# Tuning an antibody Fv against a glutathione peroxidase

The target is glutathione peroxidase from Betaproteobacteria, possibly a single domain of it.

Target (residues unprefixed): MTDAIARPELPDHLSIDPSSKFFVAAVFEHDIGIRFNGKDRNDVEEYSVSEGWVKVPAGKTLDRKGRPLLIKLKGTVEAYYR

Starting Fv (heavy chain H:, light chain L:, each numbered sequentially): VH: QVQLVQSGAEVKKPGASVKVSCKAFGYDFTSKFLHWVRQAPGQGLEWVGWINPEAGNTNYAQKFQGRVTMTRDTSISTAYMELSRLRSDDTAVYYCARQKNGPVKLTIWGQGTMVTVSS VL: DIQMTQSPSSVSASVGDRVTIACRASESIGFYINWYQQRPGKAPQLLIYAAKYLYSGVPSRFSGSGSGTDFTLTINSLQPEDFATYYCQQFFMYPVTFGGGTKLEIK

The predicted pose of the binder on its target:
Amino acid sequence: MTDAIARPELPDHLSIDPSSKFFVAAVFEHDIGIRFNGKDRNDVEEYSVSEGWVKVPAGKTLDRKGRPLLIKLKGTVEAYYR
Amino acid sequence: QVQLVQSGAEVKKPGASVKVSCKAFGYDFTSKFLHWVRQAPGQGLEWVGWINPEAGNTNYAQKFQGRVTMTRDTSISTAYMELSRLRSDDTAVYYCARQKNGPVKLTIWGQGTMVTVSS
Amino acid sequence: DIQMTQSPSSVSASVGDRVTIACRASESIGFYINWYQQRPGKAPQLLIYAAKYLYSGVPSRFSGSGSGTDFTLTINSLQPEDFATYYCQQFFMYPVTFGGGTKLEIK
């Protein structure tokens, strides 16, 4: 396990989507928490701190590619390592 | 030490129900989704569904819709999977597994619970 | 549902060999694939996530590659502890589905 003790700074914009240019594999080696409007959420799939939003699944609704539909929620975002 | 500990083996008759428990240790139980995956003897892995322990909402594979119920009790950090109207092809080891951040990846698995359905 | 087809279903190899295991998705899944190892009588363990990223604690002799529909898991210089069954798993859409498994046996 090389570099396991080095934690990169959490980016302003992060996505769990491996196809996204905002996917940063190194941060996912660690335990990440997201607060939205002061409350932890465990279902965030993408966030932007500076733009103030998170993307979360909209229940069981599917997008046009058959994946869970994401909805954008505007608010105060804090990303942190747990 | 992060771990998931499941209830013991069950032997059931066709038509009965079974409820398997999965107790979490060493982490905030509500911070991660829990999945249930089963494996029939000598066969591969089959996803049953997940539960979000914080909100209690679920997503089941269509094959199990109407027969499976996943619940949790956050006060004892325990998730449950109940499968009803059992038939012989439900005989399998049932695993709970924790999804870690990022891509859906199952990083911590329970030891498995053998459920045998026989006449 | 996305069907994941693994090949071969079994392979016999010697310690020190290089082994490649294939997994094919019934439709494009991008990089939405993980690989697991399961030793007899044990729960599966994650090896590779998102097609190519080595999970923490997994030896560097394991590697993953591919995108879209065709994916491979490669084990360089097999060790005795590597004789197990390997599963691919897509997470592009629900239901989550696994490949049928590849049993790696000692020759």

Every structure and outcome here is a computational prediction about the interface, not a measurement.

## Variant 1

Engineered into the starting Fv, our first working design, H:T107D/L:Y32R/L:Y53N greatly loosens predicted binding. Originally, L:Y32 hydrogen-bonds to D17 and R67 and lies against P18, L:Y53 covers F23 and A25, and H:T107 has no consistent partner. The variant cannot be placed reliably, but losing both rings and putting arginine beside R67 are plausible costs.

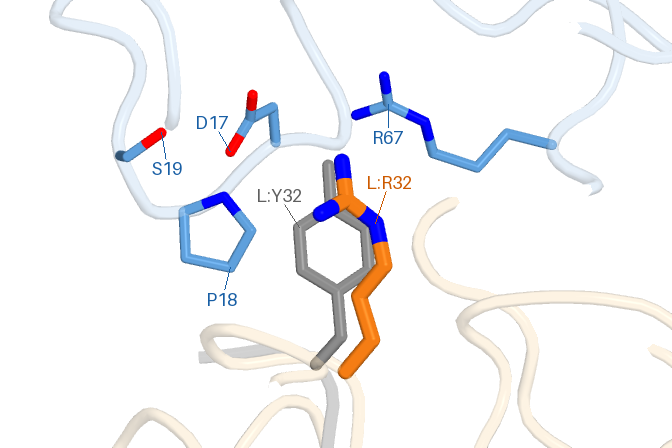
L:Y32R, with the old side chain in gray, the new in orange, and target residues D17, P18, S19 and R67 in blue. Here and below, any dashes link polar atoms that lie close in one sampled model; only those that persist from model to model count as bonds in the text.

## Variant 2

For H:E54R/H:N101D, predicted binding is stronger than that of the working design. H:R54 rests on D40, which the glutamate only grazed, though it also approaches the positive R82. H:D101 keeps the hydrogen bond to the I32 backbone, loses the one to H30, and puts a negative charge near D31. The arginine therefore seems the likelier benefit, but neither mutation is isolated. Both carry forward.

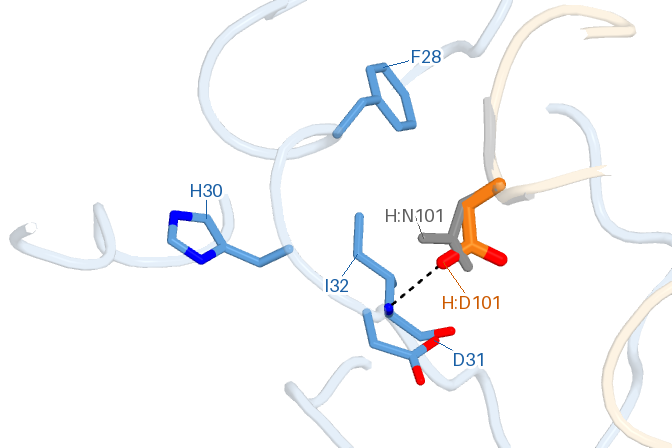
H:N101D beside F28, H30, D31 and I32.

## Variant 3

With H:R54L/L:E27D/L:F31Y in place, modelled binding is much weaker than for the working design. Leucine removes the positive charge next to D40, whereas L:E27 had no regular contact and L:F31 only brushed P18. No convincing complex emerges, so the cause stays open.

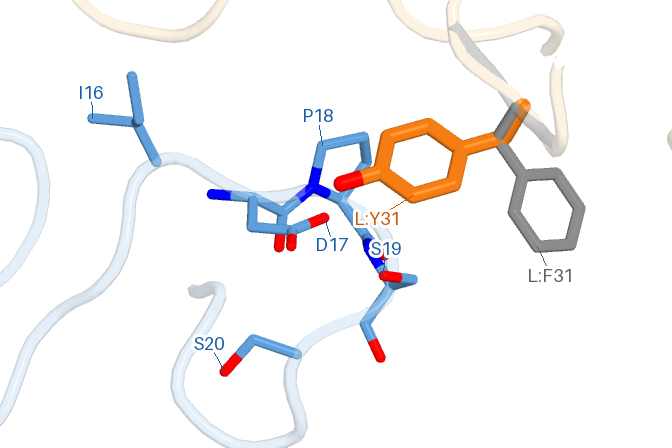
L:F31Y overlaid on the working design's pose, near D17, P18 and S19.

## Variant 4

Introducing H:G102R/L:Y32W/L:Y49D sharply loosens predicted binding. H:G102 lies just off I16 and F28, hydrophobic neighbors ill suited to arginine. Tryptophan lacks the hydroxyl that L:Y32 offers D17, while L:Y49 only skimmed A25. Crowding and a lost hydrogen bond are reasonable guesses, with no dependable structure to confirm them.

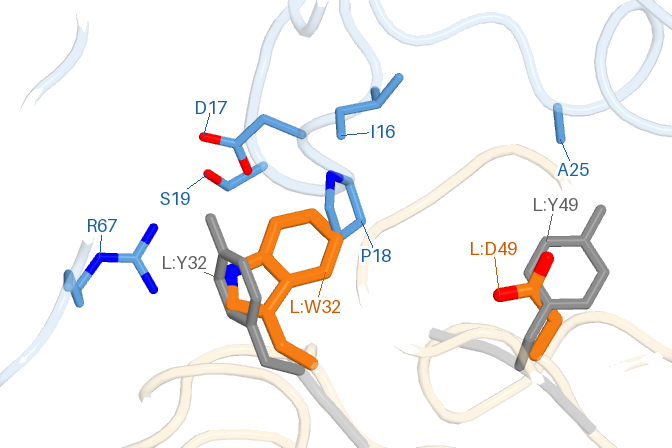
L:Y32W/L:Y49D overlaid on the working design's pose, with D17, P18, A25 and R67.

## Variant 5

The H:D28A/L:Y32M/L:Y49D variant is predicted to bind far more weakly than the working design. H:D28 was only marginally in touch with R82. Methionine at L:32 stays hydrophobic but cannot reproduce the tyrosine's bond to D17. The docking is again uncertain, and because L:Y49D recurs too, the light-chain mutations cannot be separated.

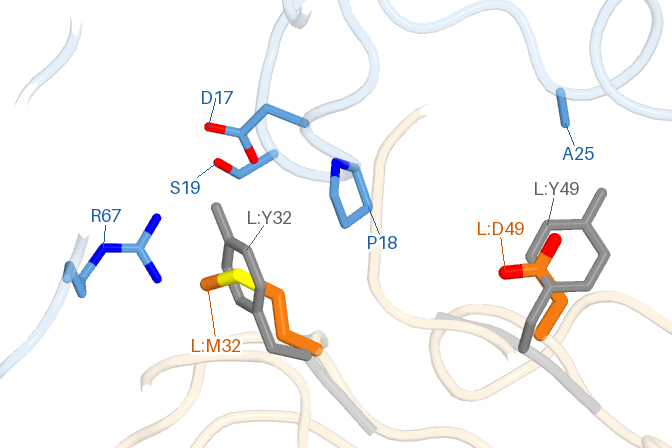
L:Y32M/L:Y49D overlaid on the working design's pose, with D17, P18, A25 and R67.

## Variant 6

With H:K100H/L:F31Y, computed binding falls far below that of the working design. H:K100 ran loosely along F28 to D31, and L:F31 hardly reached P18. Such light contacts do not explain the drop, and the variant's own placement is unreliable.

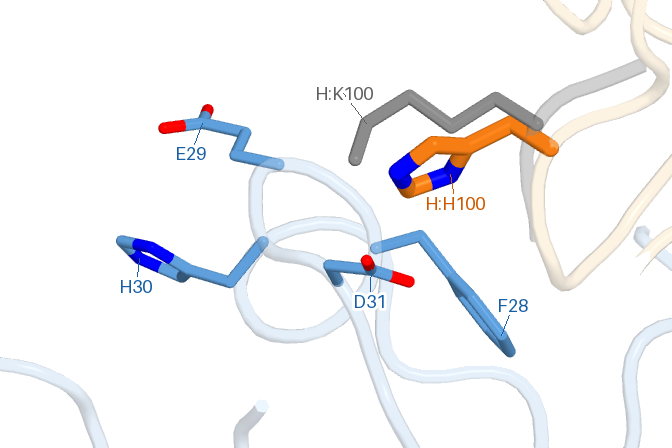
H:K100H alongside F28, E29, H30 and D31.

## Variant 7

Built into the working design, H:K100H/H:D101N/L:M93G tightens predicted binding. H:H100 hydrogen-bonds to the H30 backbone and sits against D31. Restoring H:N101 removes a like charge beside D31 and recovers its own bond to H30, as suits an amide that can both donate and accept.

L:G93 gives up the methionine's contact with G66, but L:Y94 now meets G66 and makes a backbone-to-backbone hydrogen bond with K65. L:F92 also reaches K65, while L:Y32 loses its packing against R67. Glycine may let the loop settle closer, though the credit cannot be divided. This becomes the working design.

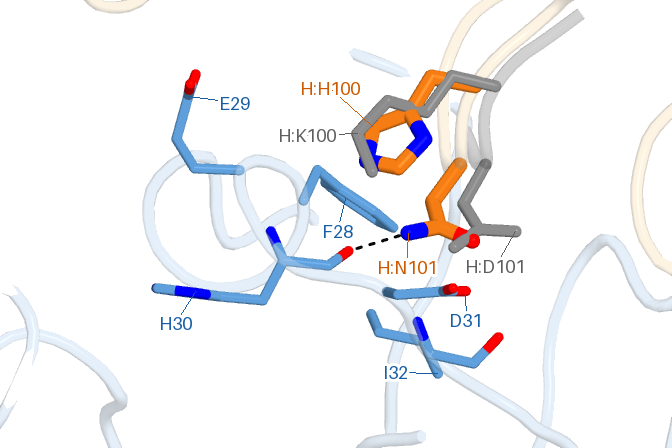
H:K100H/H:D101N with the target segment from F28 to I32.

## Variant 8

For H:N101Y/L:L54V/L:F91Y, predicted binding is on par with the working design, which is retained. H:Y101 trades the backbone bonds to H30 and I32 for one to V44, and nestles among I16, F28, I32, I34 and V44. Hydrophobic burial may repay the lost polar contacts. L:V54 and L:Y91, like their predecessors, only graze E29 and P18 respectively.

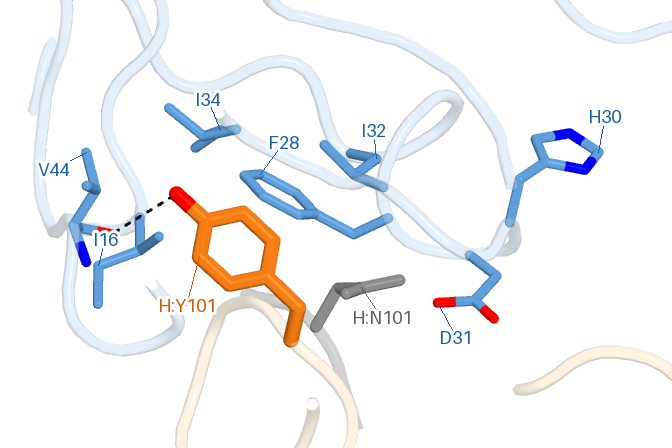
H:N101Y among I16, F28, I32, I34 and V44.

## Variant 9

With H:K32H/H:G102L in place, expected binding is much weaker. Histidine, being mostly neutral, would poorly replace the salt bridge from H:K32 to D31, and leucine adds bulk near I16 and F28. Either could matter, but there is no trustworthy complex to inspect.

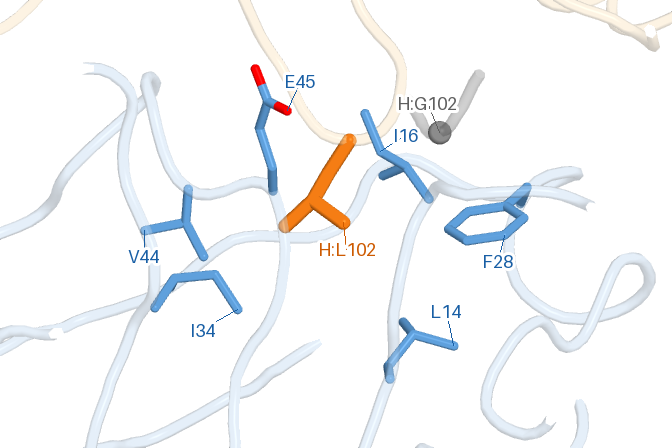
H:G102L near L14, I16, F28, I34 and V44.

## Variant 10

Adding H:A55N/L:F31Y preserves predicted binding, and neither mutation is kept. H:55 has no lasting target contact with either side chain. L:Y31 still lies on P18 but loses the phenylalanine's contact with S19. Tyrosine is tolerated here, so the losses in variants 3 and 6 may reflect its companion mutations or the earlier background.

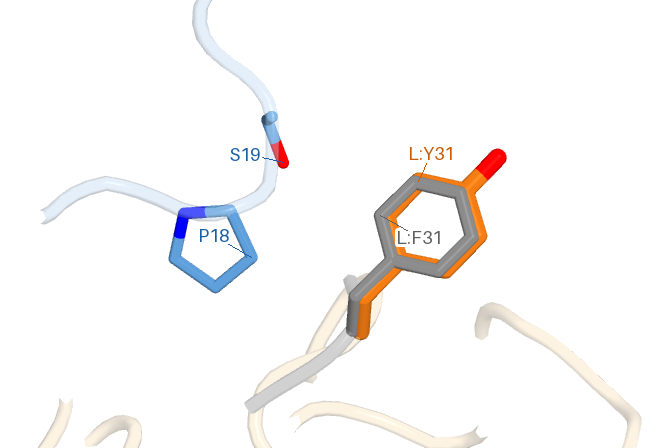
L:F31Y next to P18 and S19.

## Variant 11

The H:R54E/H:H100Q variant has weaker predicted binding than the working design. H:R54 was resting on N42, which glutamate scarcely reaches. H:Q100 loses the histidine's bond to the H30 backbone and its packing against D31. Both sites loosen, and either could account for the decline.

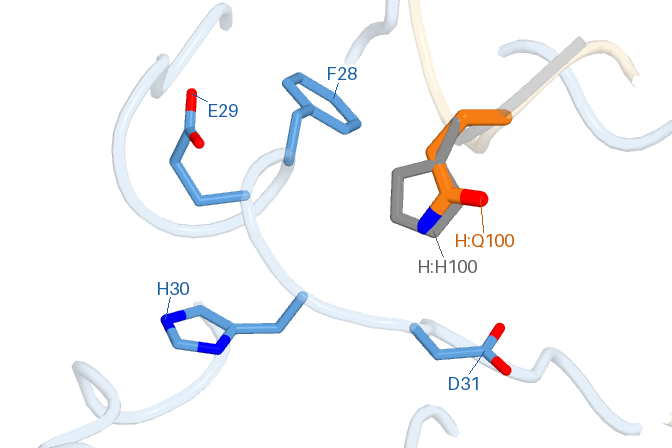
H:H100Q beside F28, E29, H30 and D31.

## Variant 12

With H:N52K/L:Y32N, modelled binding is far weaker. H:K52 exchanges a hydrogen bond to N42 for a salt bridge with D43. The shorter L:N32 still touches P18 but no longer bonds to D17. H:R54 also loses N42, and H:N101 loses H30 and D31, suggesting a wider disturbance that the new ion pair cannot offset.

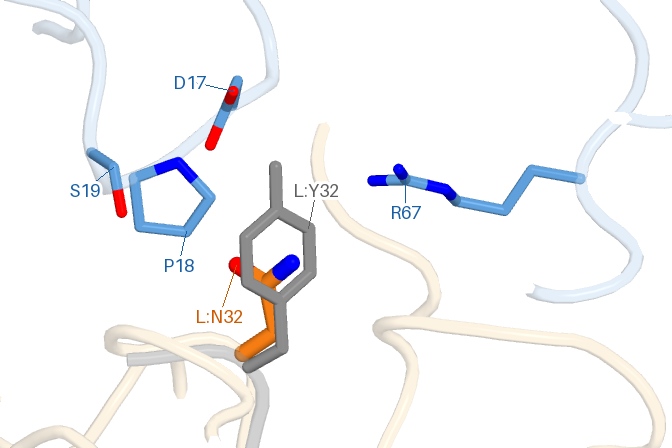
L:Y32N with D17, P18, S19 and R67.

## Variant 13

Engineered into the working design, H:H100F/L:Y32R/L:G93R severely loosens predicted binding. Phenylalanine cannot make the histidine's bond to H30, the tyrosine serving D17 and P18 is gone, and both arginines would sit near the positive K65–R67 stretch. This reasoning rests on the old contacts, since the variant finds no clear binding mode.

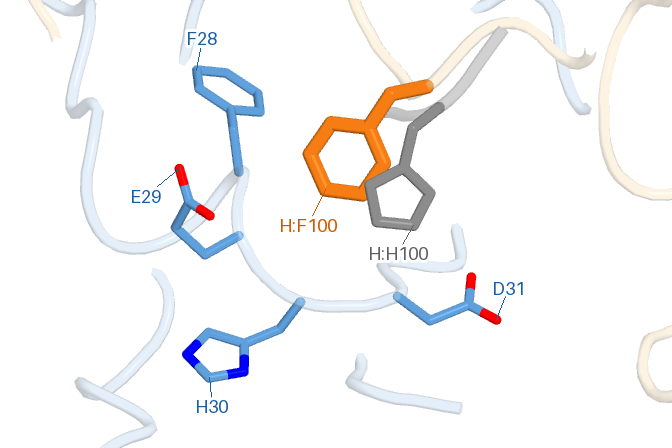
H:H100F overlaid on the working design's pose, beside F28 to D31.

## Variant 14

For H:K32S/L:F91Y/L:F92Q, computed binding is much weaker than that of the working design. H:S32 forfeits the D31 salt bridge, and H:H100 loses its bond to H30. L:Q92 keeps K65 but lets go of R67, where the phenylalanine supplied packing and a backbone hydrogen bond. L:Y91 picks up a backbone bond to R67, apparently too little compensation.

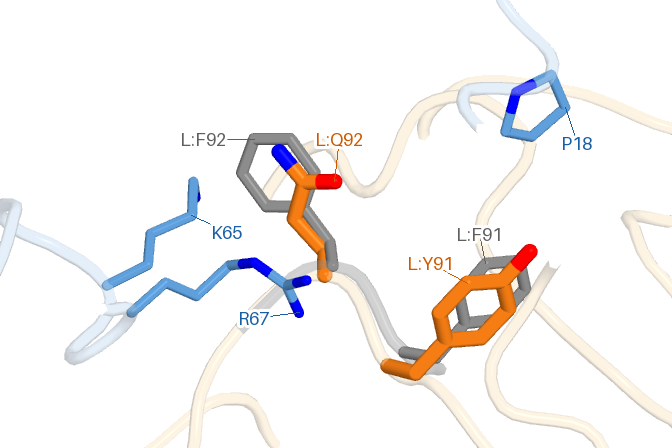
L:F91Y/L:F92Q near P18, K65 and R67.

## Variant 15

With H:N101S/L:L54V in place, predicted binding is about the same, and the working design stands. Serine retains the packing and backbone hydrogen bond at I32 while giving up H30 and D31, which suggests those contacts of H:N101 are dispensable here. L:V54 remains at the fringe of E29.

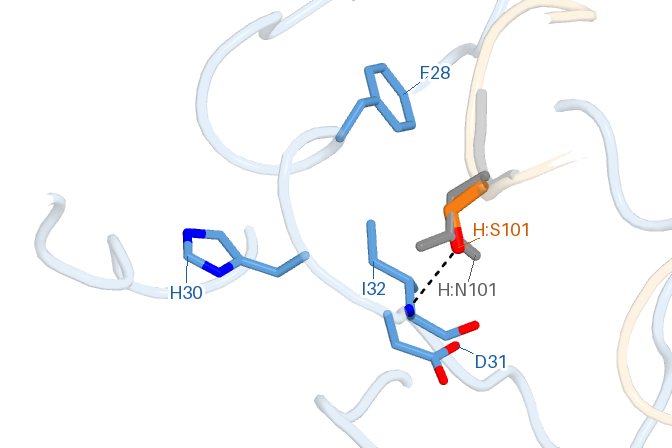
H:N101S beside F28, H30, D31 and I32.

## Variant 16

Introducing H:N52Q/L:E27D/L:G93E greatly loosens predicted binding. H:N52 bonded to N42 and L:E27 formed a salt bridge with K65, so changing their lengths may spoil both geometries. Glutamate at L:93 would complement K65 and R67 in charge, but may not fit where glycine does. The complex is too uncertain to tell.

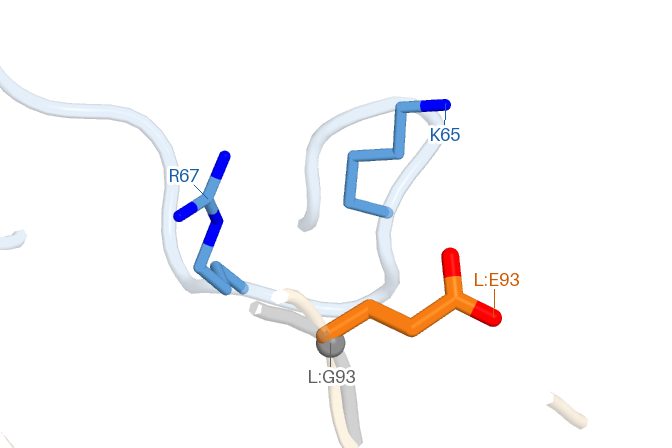
L:G93E near K65 and R67.

## Variant 17

The H:P103I/L:Y32R variant is expected to bind far more weakly than the working design. H:P103 lay against F23 and F28, and isoleucine, though hydrophobic, lacks proline's constraint on the loop. Arginine again displaces the tyrosine from D17 and P18. With no reliable placement, neither mutation can be singled out.

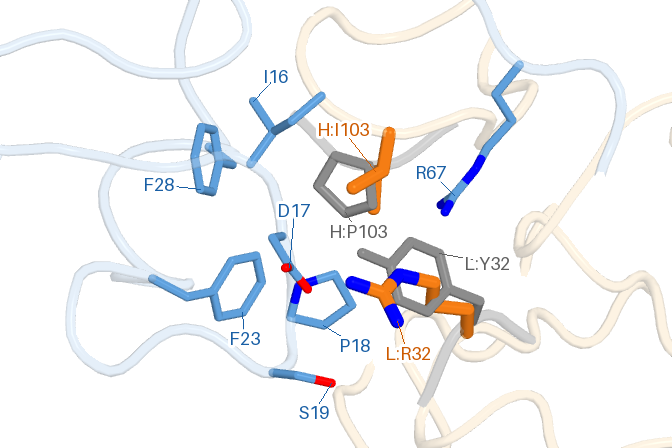
H:P103I/L:Y32R overlaid on the working design's pose, with D17, P18, F23, F28 and R67.

## Variant 18

With H:G102L/L:F92N, predicted binding is much weaker. H:L102 does engage I16, F23 and F28, but H:P103 shifts from F23 to I16 and H:N101 loses D31. L:N92 hydrogen-bonds to R67 yet lacks the ring's packing along K65 and R67. The new contacts probably fail to repay a shifted heavy-chain loop, the missing aromatic surface, or both.

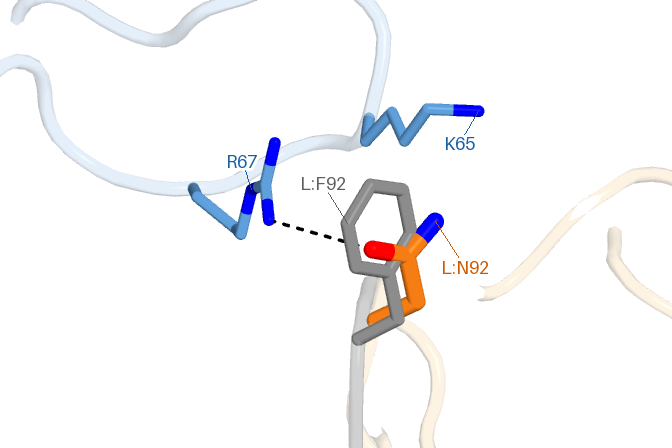
L:F92N beside K65 and R67.

## The final design and what the target wants

The best design is variant 7, which differs from the start by H:E54R/H:K100H/L:M93G. Its interface is confidently modelled, and its predicted binding is far stronger than that of the starting Fv.

Final Fv: VH: QVQLVQSGAEVKKPGASVKVSCKAFGYDFTSKFLHWVRQAPGQGLEWVGWINPRAGNTNYAQKFQGRVTMTRDTSISTAYMELSRLRSDDTAVYYCARQHNGPVKLTIWGQGTMVTVSS VL: DIQMTQSPSSVSASVGDRVTIACRASESIGFYINWYQQRPGKAPQLLIYAAKYLYSGVPSRFSGSGSGTDFTLTINSLQPEDFATYYCQQFFGYPVTFGGGTKLEIK

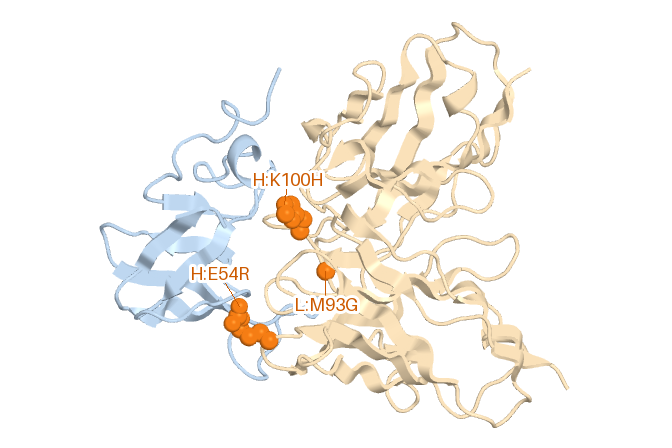
The final complex, with the target in pale blue, the Fv in pale orange, and H:E54R/H:K100H/L:M93G as orange spheres.

On the heavy chain, the predictions favor precisely placed polar groups: lysine at H:32 for D31, asparagine at H:52 and arginine at H:54 around N42, and histidine at H:100 for the H30 backbone. H:101 is permissive, with asparagine, serine and tyrosine all contacting I32 and faring alike. Glycine at H:102 and proline at H:103 suit the hydrophobic patch around F23 and F28.

On the light chain, they favor aromatic rings against the target's loops: tyrosine at L:32 for D17 and P18, and phenylalanine at L:92 and tyrosine at L:94 along K65 to R67. Glycine fits between the latter pair, and glutamate at L:27 pairs with K65.

Mutations always came in groups, so each preference is an inference. With that caution, the predictions argue against replacing L:Y32, H:K32 or H:N52, enlarging H:G102, making L:92 polar, or putting a long charged side chain at L:93.